# Design review: a minibinder for CBY1-interacting BAR domain-containing protein 1

Target, isoform 5: MMRRTLENRNAQTKQLQTAVSNVEKHFGELCQIFAAYVRKTARLRDKADLLVNEINAYAATETPHLKLGLMNFADEFAKLQDYRQAEVWSEITVSLL

Starting binder: QSSDDDYLEDLKSRLQSIAKDFLKALAKIAELHAKYLASLSSSSSSGEDREKLIEAQEKAFEKEANSASKYIREQARELLEEIEEEEEEEEE

The predicted pose of the binder on its target:
């Protein structure tokens, strides 16, 4: 066997060894970080939903002018949460393809 | 010589399989997230019951991530040990 061929195979094997070692060290941590990120995003949405509900509940006790203003704000705020949720999900789906 | 090329291709394929399993774990976590948000949208539970549901779902996220982390680490360690054994044989 030519010495260059053996040296190339050894270099490829060492590259694979390094790649596997990096997977061992990092992929599990990446899963845990991703799960924590997703969990915090769900908590953020929960708090945003609570805010919308409280604004609408308060608006029900107000005069027509303030009531309309508060309800419009709550509606627009809720739309922003839906856009953020759809964008996060779209990014995850594209990354996994 | 041909068997050495087959061996390297097998190692690459097994590493790719571990990477695919990693991506599947991310997809499962994302699926749990979507199901959780859907359950929040349909919930009429009290504030205390809602918090208990949130905590249960947070534990499910953690459990899934820990299970995937352990599995991926074990698979990578097994592959790494096999590569190390082959290198020892080649050094003779």
């Amino acid at each position: 066997m030519m010495r260059r061929t053996l040296e190339n195979r050894n270099a490829q094997t060492k590259q694979l060894q390094t790649a596997v070692s990096n997977v061992e060290k990092h992929f599990g941590e990446l899963c845990q970080i991703f799960a924590a990120y997703v969990r915090k995003t769900a908590r953020l949405r929960d708090k945003a939903d609570l805010l919308v509900n409280e604004i609408n509940a308060y608006a029900a006790t107000e005069t027509p002018h303030l009531k309309l203003g508060l309800m419009n704000f709550a509606d627009e705020f809720a739309k922003l949460q839906d856009y953020r949720q759809a964008e996060v999900w779209s990014e995850i789906t594209v990354s996994l393809l | 010589q041909s068997s050495d090329d087959d061996y390297l291709e097998d190692l690459k394929s097994r590493l790719q399989s571990i990477a695919k399993d990693f991506l599947k774990a991310l997809a499962k976590i994302a699926e749990l997230h979507a199901k959780y948000l859907a359950s929040l949208s349909s919930s009429s539970s009290s504030g205390e019951d809602r918090e208990k549901l949130i905590e249960a779902q947070e534990k499910a996220f953690e459990k899934e991530a820990n299970s995937a982390s352990k599995y991926i680490r074990e698979q990578a360690r097994e592959l790494l040990e096999e590569i190390e054994e082959e290198e020892e044989e080649e050094e003779e």

The site was largely helical. One target stretch, from Arg9 to Asp49, presented a hydrophobic strip including Val20, Phe27, Phe34 and Val38, bordered by charged residues such as Glu24, Arg39 and Arg43. Another contributed Trp89 and Leu96. The 92-residue binder lay along this surface with two helices.

All structures and binding outcomes here were computed, and none was measured in the lab. Each trial made replacements in the template, the best binder up to that point.

## The hydrophobic strip and its edges

Trial 1 changed Ile29 to Trp and Glu90 to Lys. Ile29, in the first helix, had rested on target Phe34, Ala35 and Val38, while Glu90, at the end of the second, had no lasting contact. The pair loosened the predicted hold on the target. No reliable bound arrangement emerged. Tryptophan may have been too bulky, but the charge reversal was not tested separately.

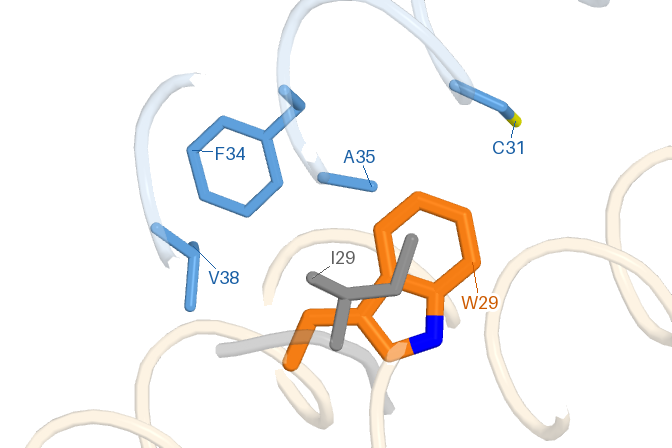
Ile29 to Trp beside target Phe34, Ala35 and Val38, with the old side chain gray, the new one orange and target residues blue. The close-ups each come from a single predicted structure, whose polar contacts are dashed; only those that persist from model to model count as bonds in the text.

Trial 2 changed Leu79 to Ala in the second helix, where the leucine had covered target Val20. The computed verdict was unfavorable. Again the binder could not be placed with confidence, suggesting that it needed more than a methyl group here, either to reach the valine or to brace its own helices.

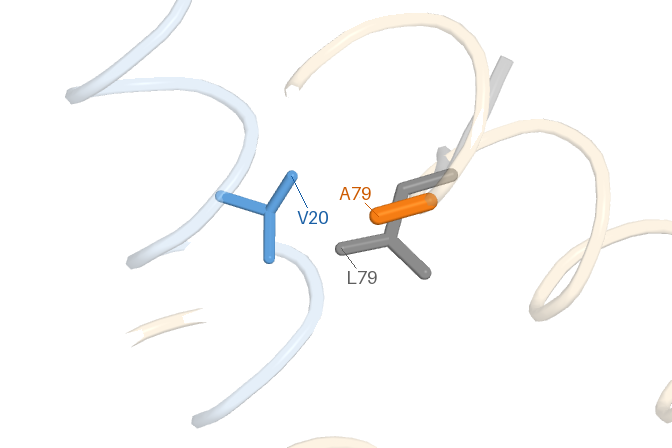
Leu79 to Ala beside target Val20.

Trial 3 changed Ala19 to Arg and Ile72 to Leu. From different helices, both old residues had grazed target Phe27, and Ile72 also brushed target Val23 and Cys31. With these replacements, the design became a tighter predicted binder and the new template. Both new side chains settled against target Phe27, as did binder Ile18. Fuller burial of that ring was the likely benefit, though neither replacement could be credited alone.

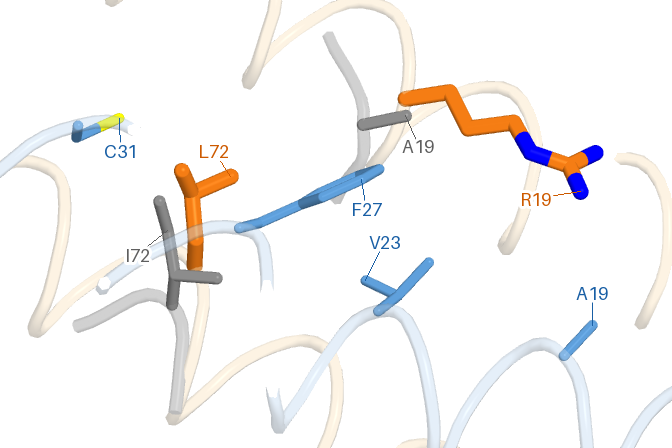
Ala19 to Arg and Ile72 to Leu near target Val23, Phe27 and Cys31.

Trial 4 changed Ile18 to Ala and Glu84 to Lys. Ile18 had leaned on target Phe27, and Glu84 had only skimmed target Gln17. This variant was expected to bind far more weakly than the template. Ala18 hardly reached target Val23 and Phe27, and Lys84 found no regular partner. Lost hydrophobic bulk was a plausible cause, with the added positive charge another.

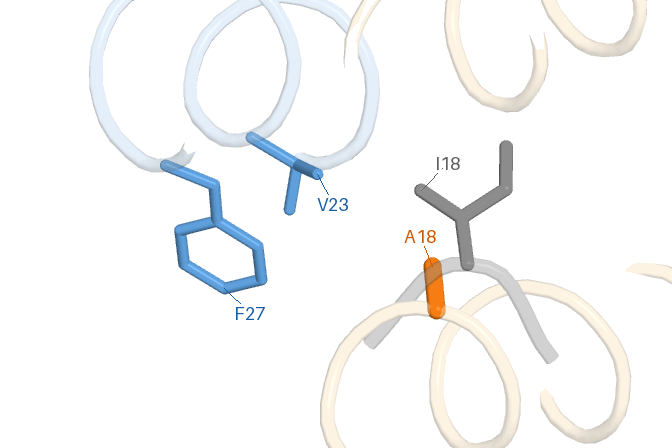
Ile18 to Ala near target Val23 and Phe27.

Trial 5 changed Glu84 to Ser, revisiting the marginal contact with target Gln17. For this binder, the replacement was neutral in the prediction and was not kept. Serine brushed the same glutamine. The acid thus seemed dispensable, which pointed toward Ala18 in the previous trial without clearing lysine.

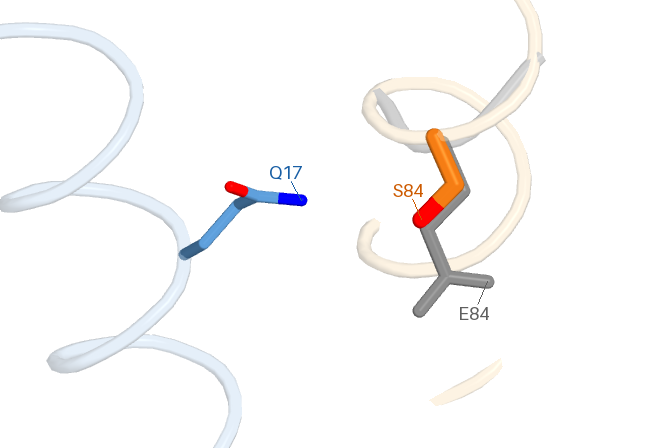
Glu84 to Ser beside target Gln17.

Trial 6 changed Lys12 to Gly in the first helix, where the lysine had lain against target Leu16. This left the modelled hold about as it was, and the template stood. Glycine made only glancing contact, so the lysine's packing apparently mattered little, perhaps because binder Leu11 also covered that leucine.

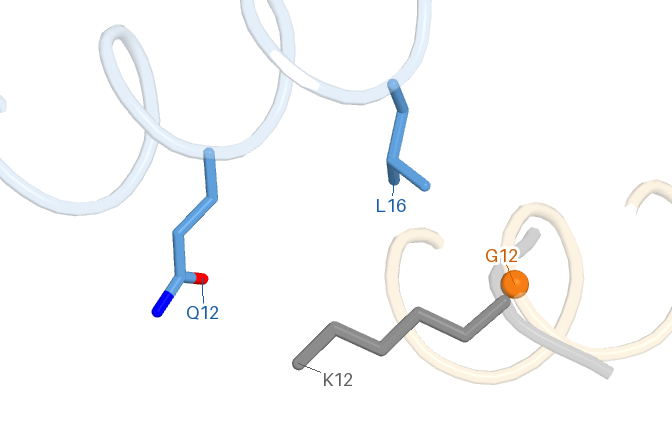
Lys12 to Gly near target Gln12 and Leu16.

Trial 7 changed Arg19 to Trp and Tyr36 to Phe, residues that had touched target Phe27 and Ala42, respectively. The predicted verdict was neutral, and neither was adopted. Each new ring kept its predecessor's partner. Unless the effects cancelled, neither the arginine's charge nor the tyrosine's hydroxyl was essential.

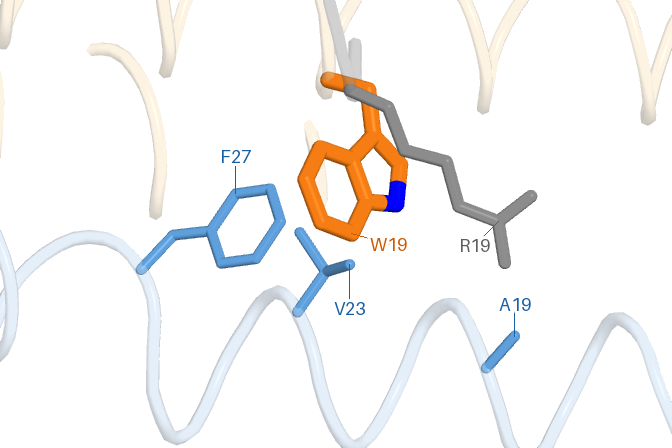
Arg19 to Trp near target Ala19, Val23 and Phe27.

## The patches around target Val38 and Phe27

Trial 8 changed His33 to Arg in the first helix. The histidine had touched target Val38 and hydrogen-bonded to target Gln85 and Trp89. Once arginine was introduced, the design became a tighter binder in the model and took over as template. Arg33 lay against target Val38 and Ala42 and hydrogen-bonded to target Thr41, despite the nearby like charge of target Arg45. Its flexible, partly aliphatic chain probably fitted this patch better than the imidazole ring.

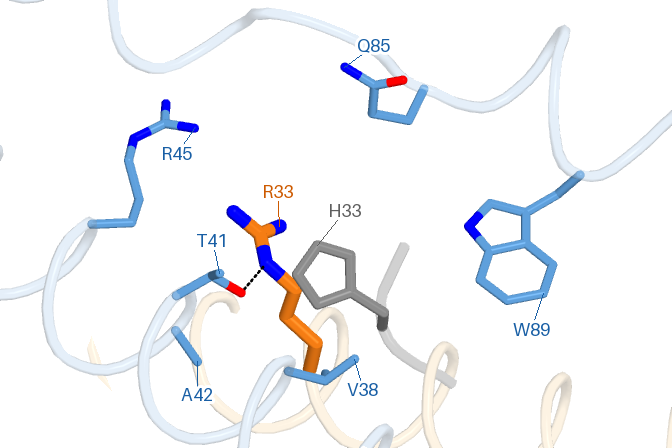
His33 to Arg among target Val38, Thr41, Ala42, Arg45, Gln85 and Trp89.

Trial 9 changed Leu15 to Tyr and Phe22 to Asp. Leu15 had met target Val20, while Phe22 had spanned target Phe27, Leu30, Cys31 and Leu96. The variant was predicted to bind much more weakly than the template. Tyr15 spread onto target Leu16 and Ala19, but Asp22 retained only target Phe27, and neighboring first-helix contacts fell away. A carboxylate in so hydrophobic a spot was the likelier culprit, although it was not isolated.

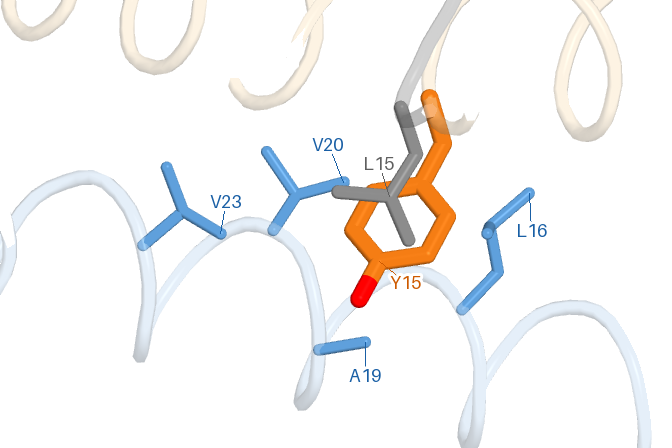
Leu15 to Tyr near target Leu16, Ala19, Val20 and Val23.

Trial 10 changed Arg19 to Tyr and Arg33 to Leu. Arg19 had rested on target Phe27, and Arg33 on target Val38 and Ala42, with a hydrogen bond to target Thr41. Together they helped predicted binding, and both entered the template. Tyr19 covered target Val23 as well as Phe27. Leu33 nestled among target Val38, Thr41, Ala42 and Trp89, leaving no positive charge to oppose target Arg45. Binder Ala27 also gained target Leu96 and Leu97. Closer nonpolar packing probably outweighed the lost hydrogen bond, but each replacement's share was unknown.

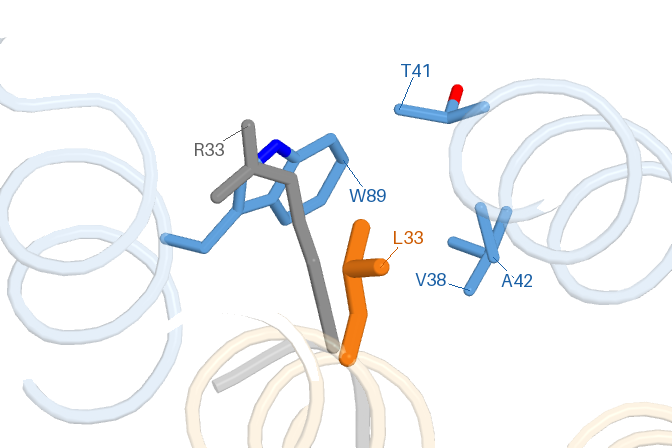
Arg33 to Leu among target Val38, Thr41, Ala42 and Trp89, with the old binder superimposed on the new pose.

## The binder's tip and the face around target Trp89

Trial 11 changed Gln1 to Asn in the terminal loop, where the glutamine had just reached target Arg9. The computed hold stayed about the same, and the replacement was not retained. The shorter amide made no persistent contact, suggesting that this tip contributed little.

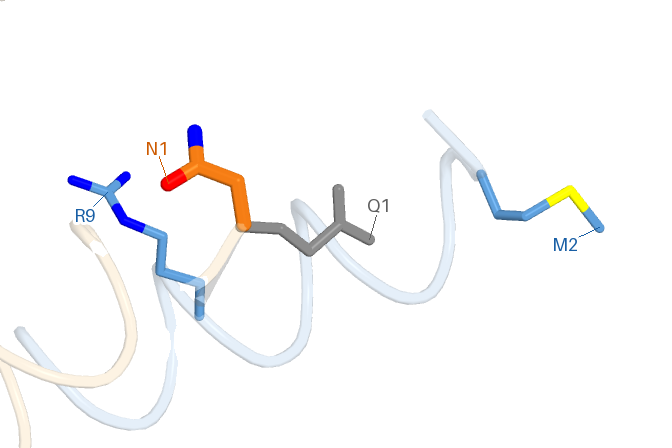
Gln1 to Asn near target Met2 and Arg9.

Trial 12 changed Ala34 to Lys in the first helix. The alanine had sat against target Trp89 and Ser90. The modelled verdict was unfavorable. Lysine kept only the serine, and binder Ala30 and Glu31 lost target Thr93, including a backbone hydrogen bond from Glu31. The long, charged chain probably kept the helices from approaching closely.

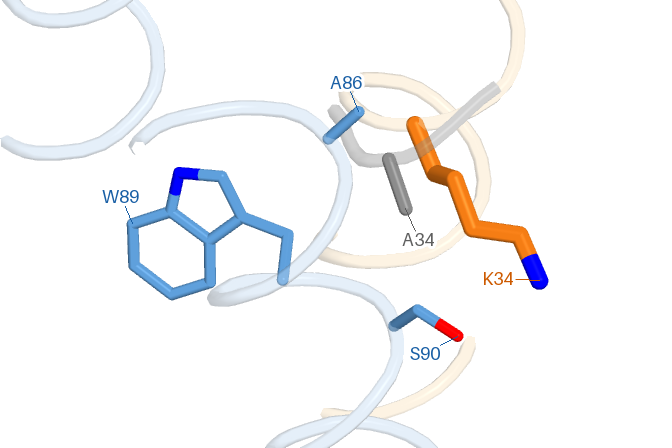
Ala34 to Lys near target Ala86, Trp89 and Ser90.

Trial 13 changed Leu37 to Ile and Phe61 to Leu. Leu37 had bridged target Arg45, Gln85, Ala86 and Trp89, while Phe61, in the second helix, had covered target Val38, Arg39 and Ala42. With both in place, the design became a weaker predicted binder. Ile37 lost target Arg45 and Trp89, and Leu61 lost target Ala42. Shape and reach seemed to matter beyond hydrophobicity, though either replacement could have been responsible.

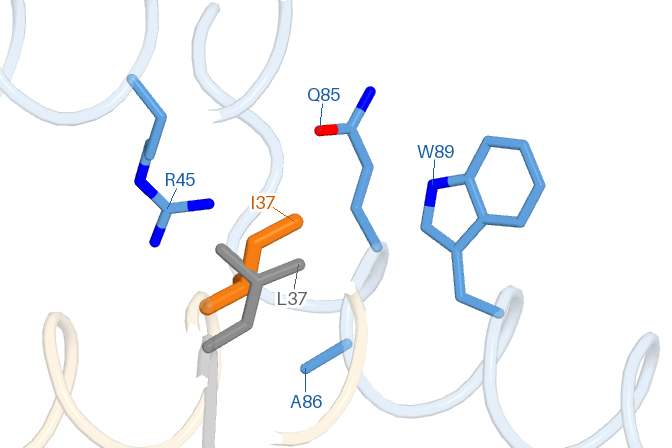
Leu37 to Ile among target Arg45, Gln85, Ala86 and Trp89.

## The charged border

Trial 14 changed Glu58 to Leu and Arg77 to Ala, both in the second helix. Glu58 had formed salt bridges with target Arg39 and Arg43, and Arg77 with target Glu24. The variant was expected to bind far more weakly than the template. It yielded no dependable pose, so new contacts could not be read. These charge pairs may have held the helix in register, but their separate importance remained open.

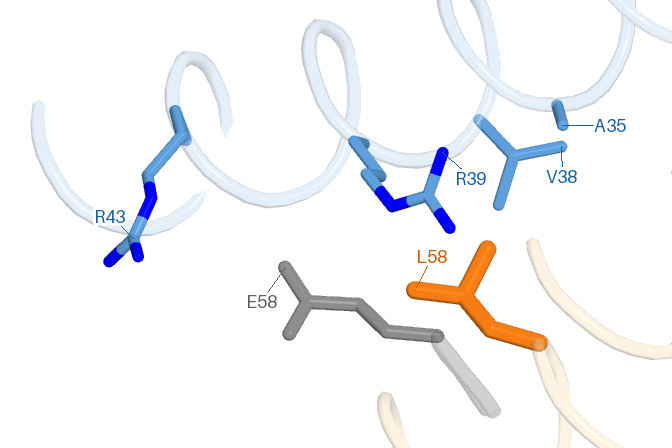
Glu58 to Leu near target Ala35, Val38, Arg39 and Arg43.

## Between the target's two helical stretches

Trial 15 changed Ile18 to Leu and Leu33 to Pro. Ile18 had by then only grazed target Val23, while Leu33 had touched target Val38, Thr41, Ala42 and Trp89. For this binder, the pair hindered predicted binding. Leu18 met target Val23 more fully, but Pro33 lost target Thr41 and Trp89, and binder Glu31 lost its backbone hydrogen bond to target Thr93. Proline, which tends to bend helices, was the more probable cause.

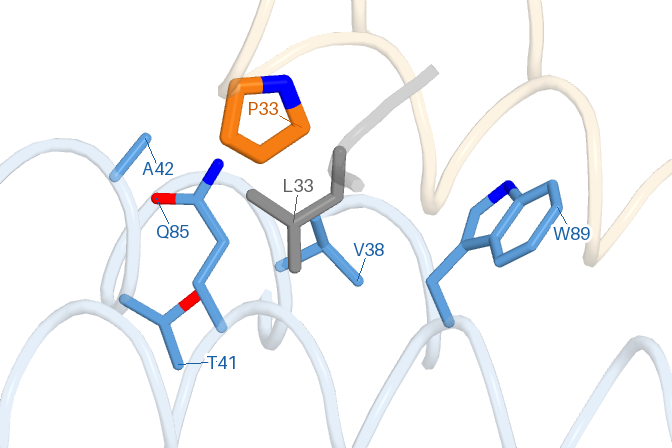
Leu33 to Pro among target Val38, Thr41, Ala42, Gln85 and Trp89.

Trial 16 changed Tyr19 to Arg and Leu37 to Asp. Tyr19 had covered target Val23 and Phe27, and Leu37 had joined target Arg45 to Gln85, Ala86 and Trp89. These replacements left the modelled hold far looser. Arg19 kept only target Phe27, while Asp37 traded its packing for a salt bridge to target Arg45. Since earlier templates had carried Arg19, the aspartate was the stronger suspect, its charge pair apparently a poor substitute for nonpolar contact.

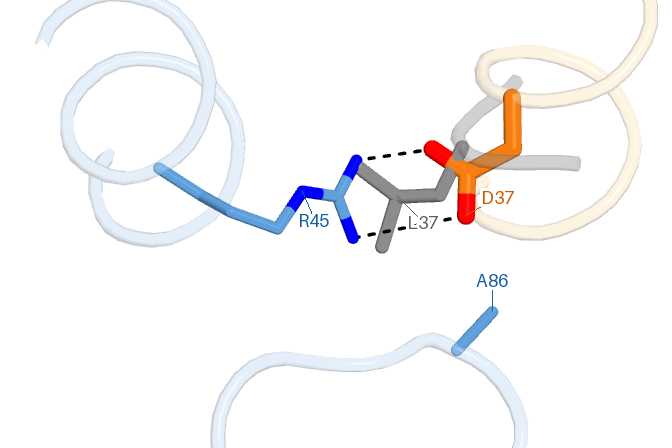
Leu37 to Asp near target Arg45 and Ala86, with the old binder superimposed on the new pose.

Trial 17 changed Ala30 to Glu and Glu87 to Lys. Ala30 had fitted against target Phe34, Trp89 and Thr93, and Glu87, late in the second helix, against target Thr13. The computed verdict was strongly unfavorable. Glu30 touched target Trp89 and Ile92, Lys87 merely brushed target Gln17, and binder Ala27 lost target Leu96 and Leu97. A larger, charged residue probably disrupted a snug aromatic niche, although Lys87 may have contributed.

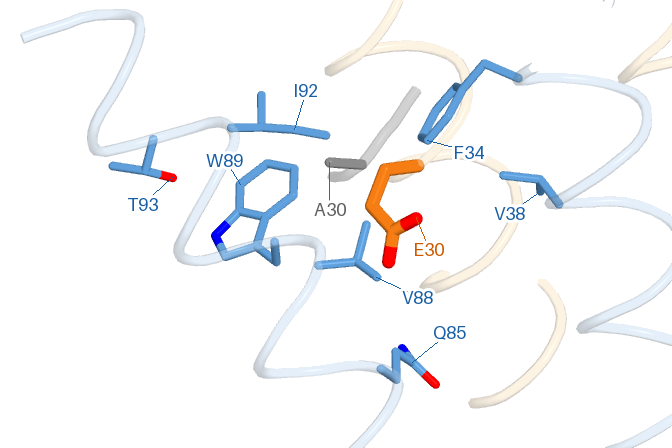
Ala30 to Glu near target Phe34, Trp89, Ile92 and Thr93.

Trial 18 changed Ala30 to Ile and Leu33 to Tyr. Both old residues had touched target Trp89, Ala30 alongside target Phe34 and Thr93, and Leu33 alongside target Val38, Thr41 and Ala42. Once these were introduced, the design became a much weaker predicted binder. Ile30 retained only target Phe34, Tyr33 lost target Thr41, and binder Glu31 came away from target Thr93. Crowding was a reasonable explanation, consistent with the glutamate at position 30, but neither replacement was tested alone.

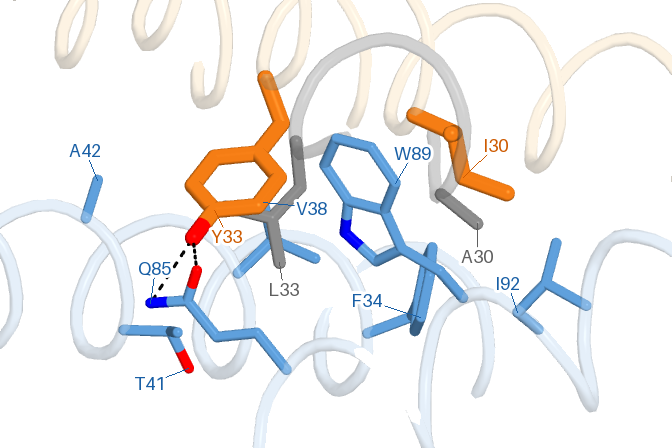
Ala30 to Ile and Leu33 to Tyr near target Phe34, Val38, Thr41, Ala42 and Trp89.

## The complete interface

The best design was the template from trial 10: QSSDDDYLEDLKSRLQSIYKDFLKALAKIAELLAKYLASLSSSSSSGEDREKLIEAQEKAFEKEANSASKYLREQARELLEEIEEEEEEEEE

It differed from the start by Ala19 to Tyr, His33 to Leu and Ile72 to Leu. Its interface was modelled confidently, and its predicted binding was far better than the starting binder's.

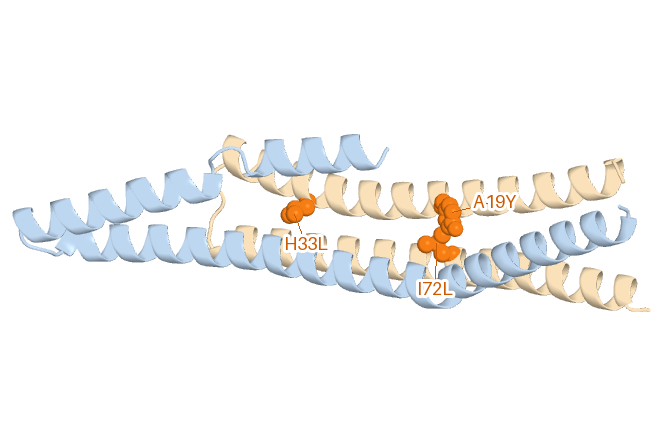
The whole final complex, with the target pale blue, the binder pale orange and side chains that differ from the start shown as orange spheres.

The predictions favored well-fitted nonpolar coverage of the target's hydrophobic strip. On the binder, that meant Tyr19, Phe22 and Leu72 around target Phe27, Leu79 over target Val20, and Ile29, Leu33, Leu37 and Phe61 across the patch from target Phe34 to Trp89. They favored small residues at binder positions 30 and 34, against target Trp89, and complementary charges along the border: Glu58 opposite target Arg39 and Arg43, and Arg77 opposite target Glu24. Binder positions 1, 12 and 84 tolerated smaller side chains.

They disfavored alanine at binder position 79 and lysine at 34. Evidence from paired replacements, and therefore less certain, also argued against acids at 22, 30 or 37, extra bulk at 29 or 30, alanine at 18, proline at 33, and removing the border's salt bridges.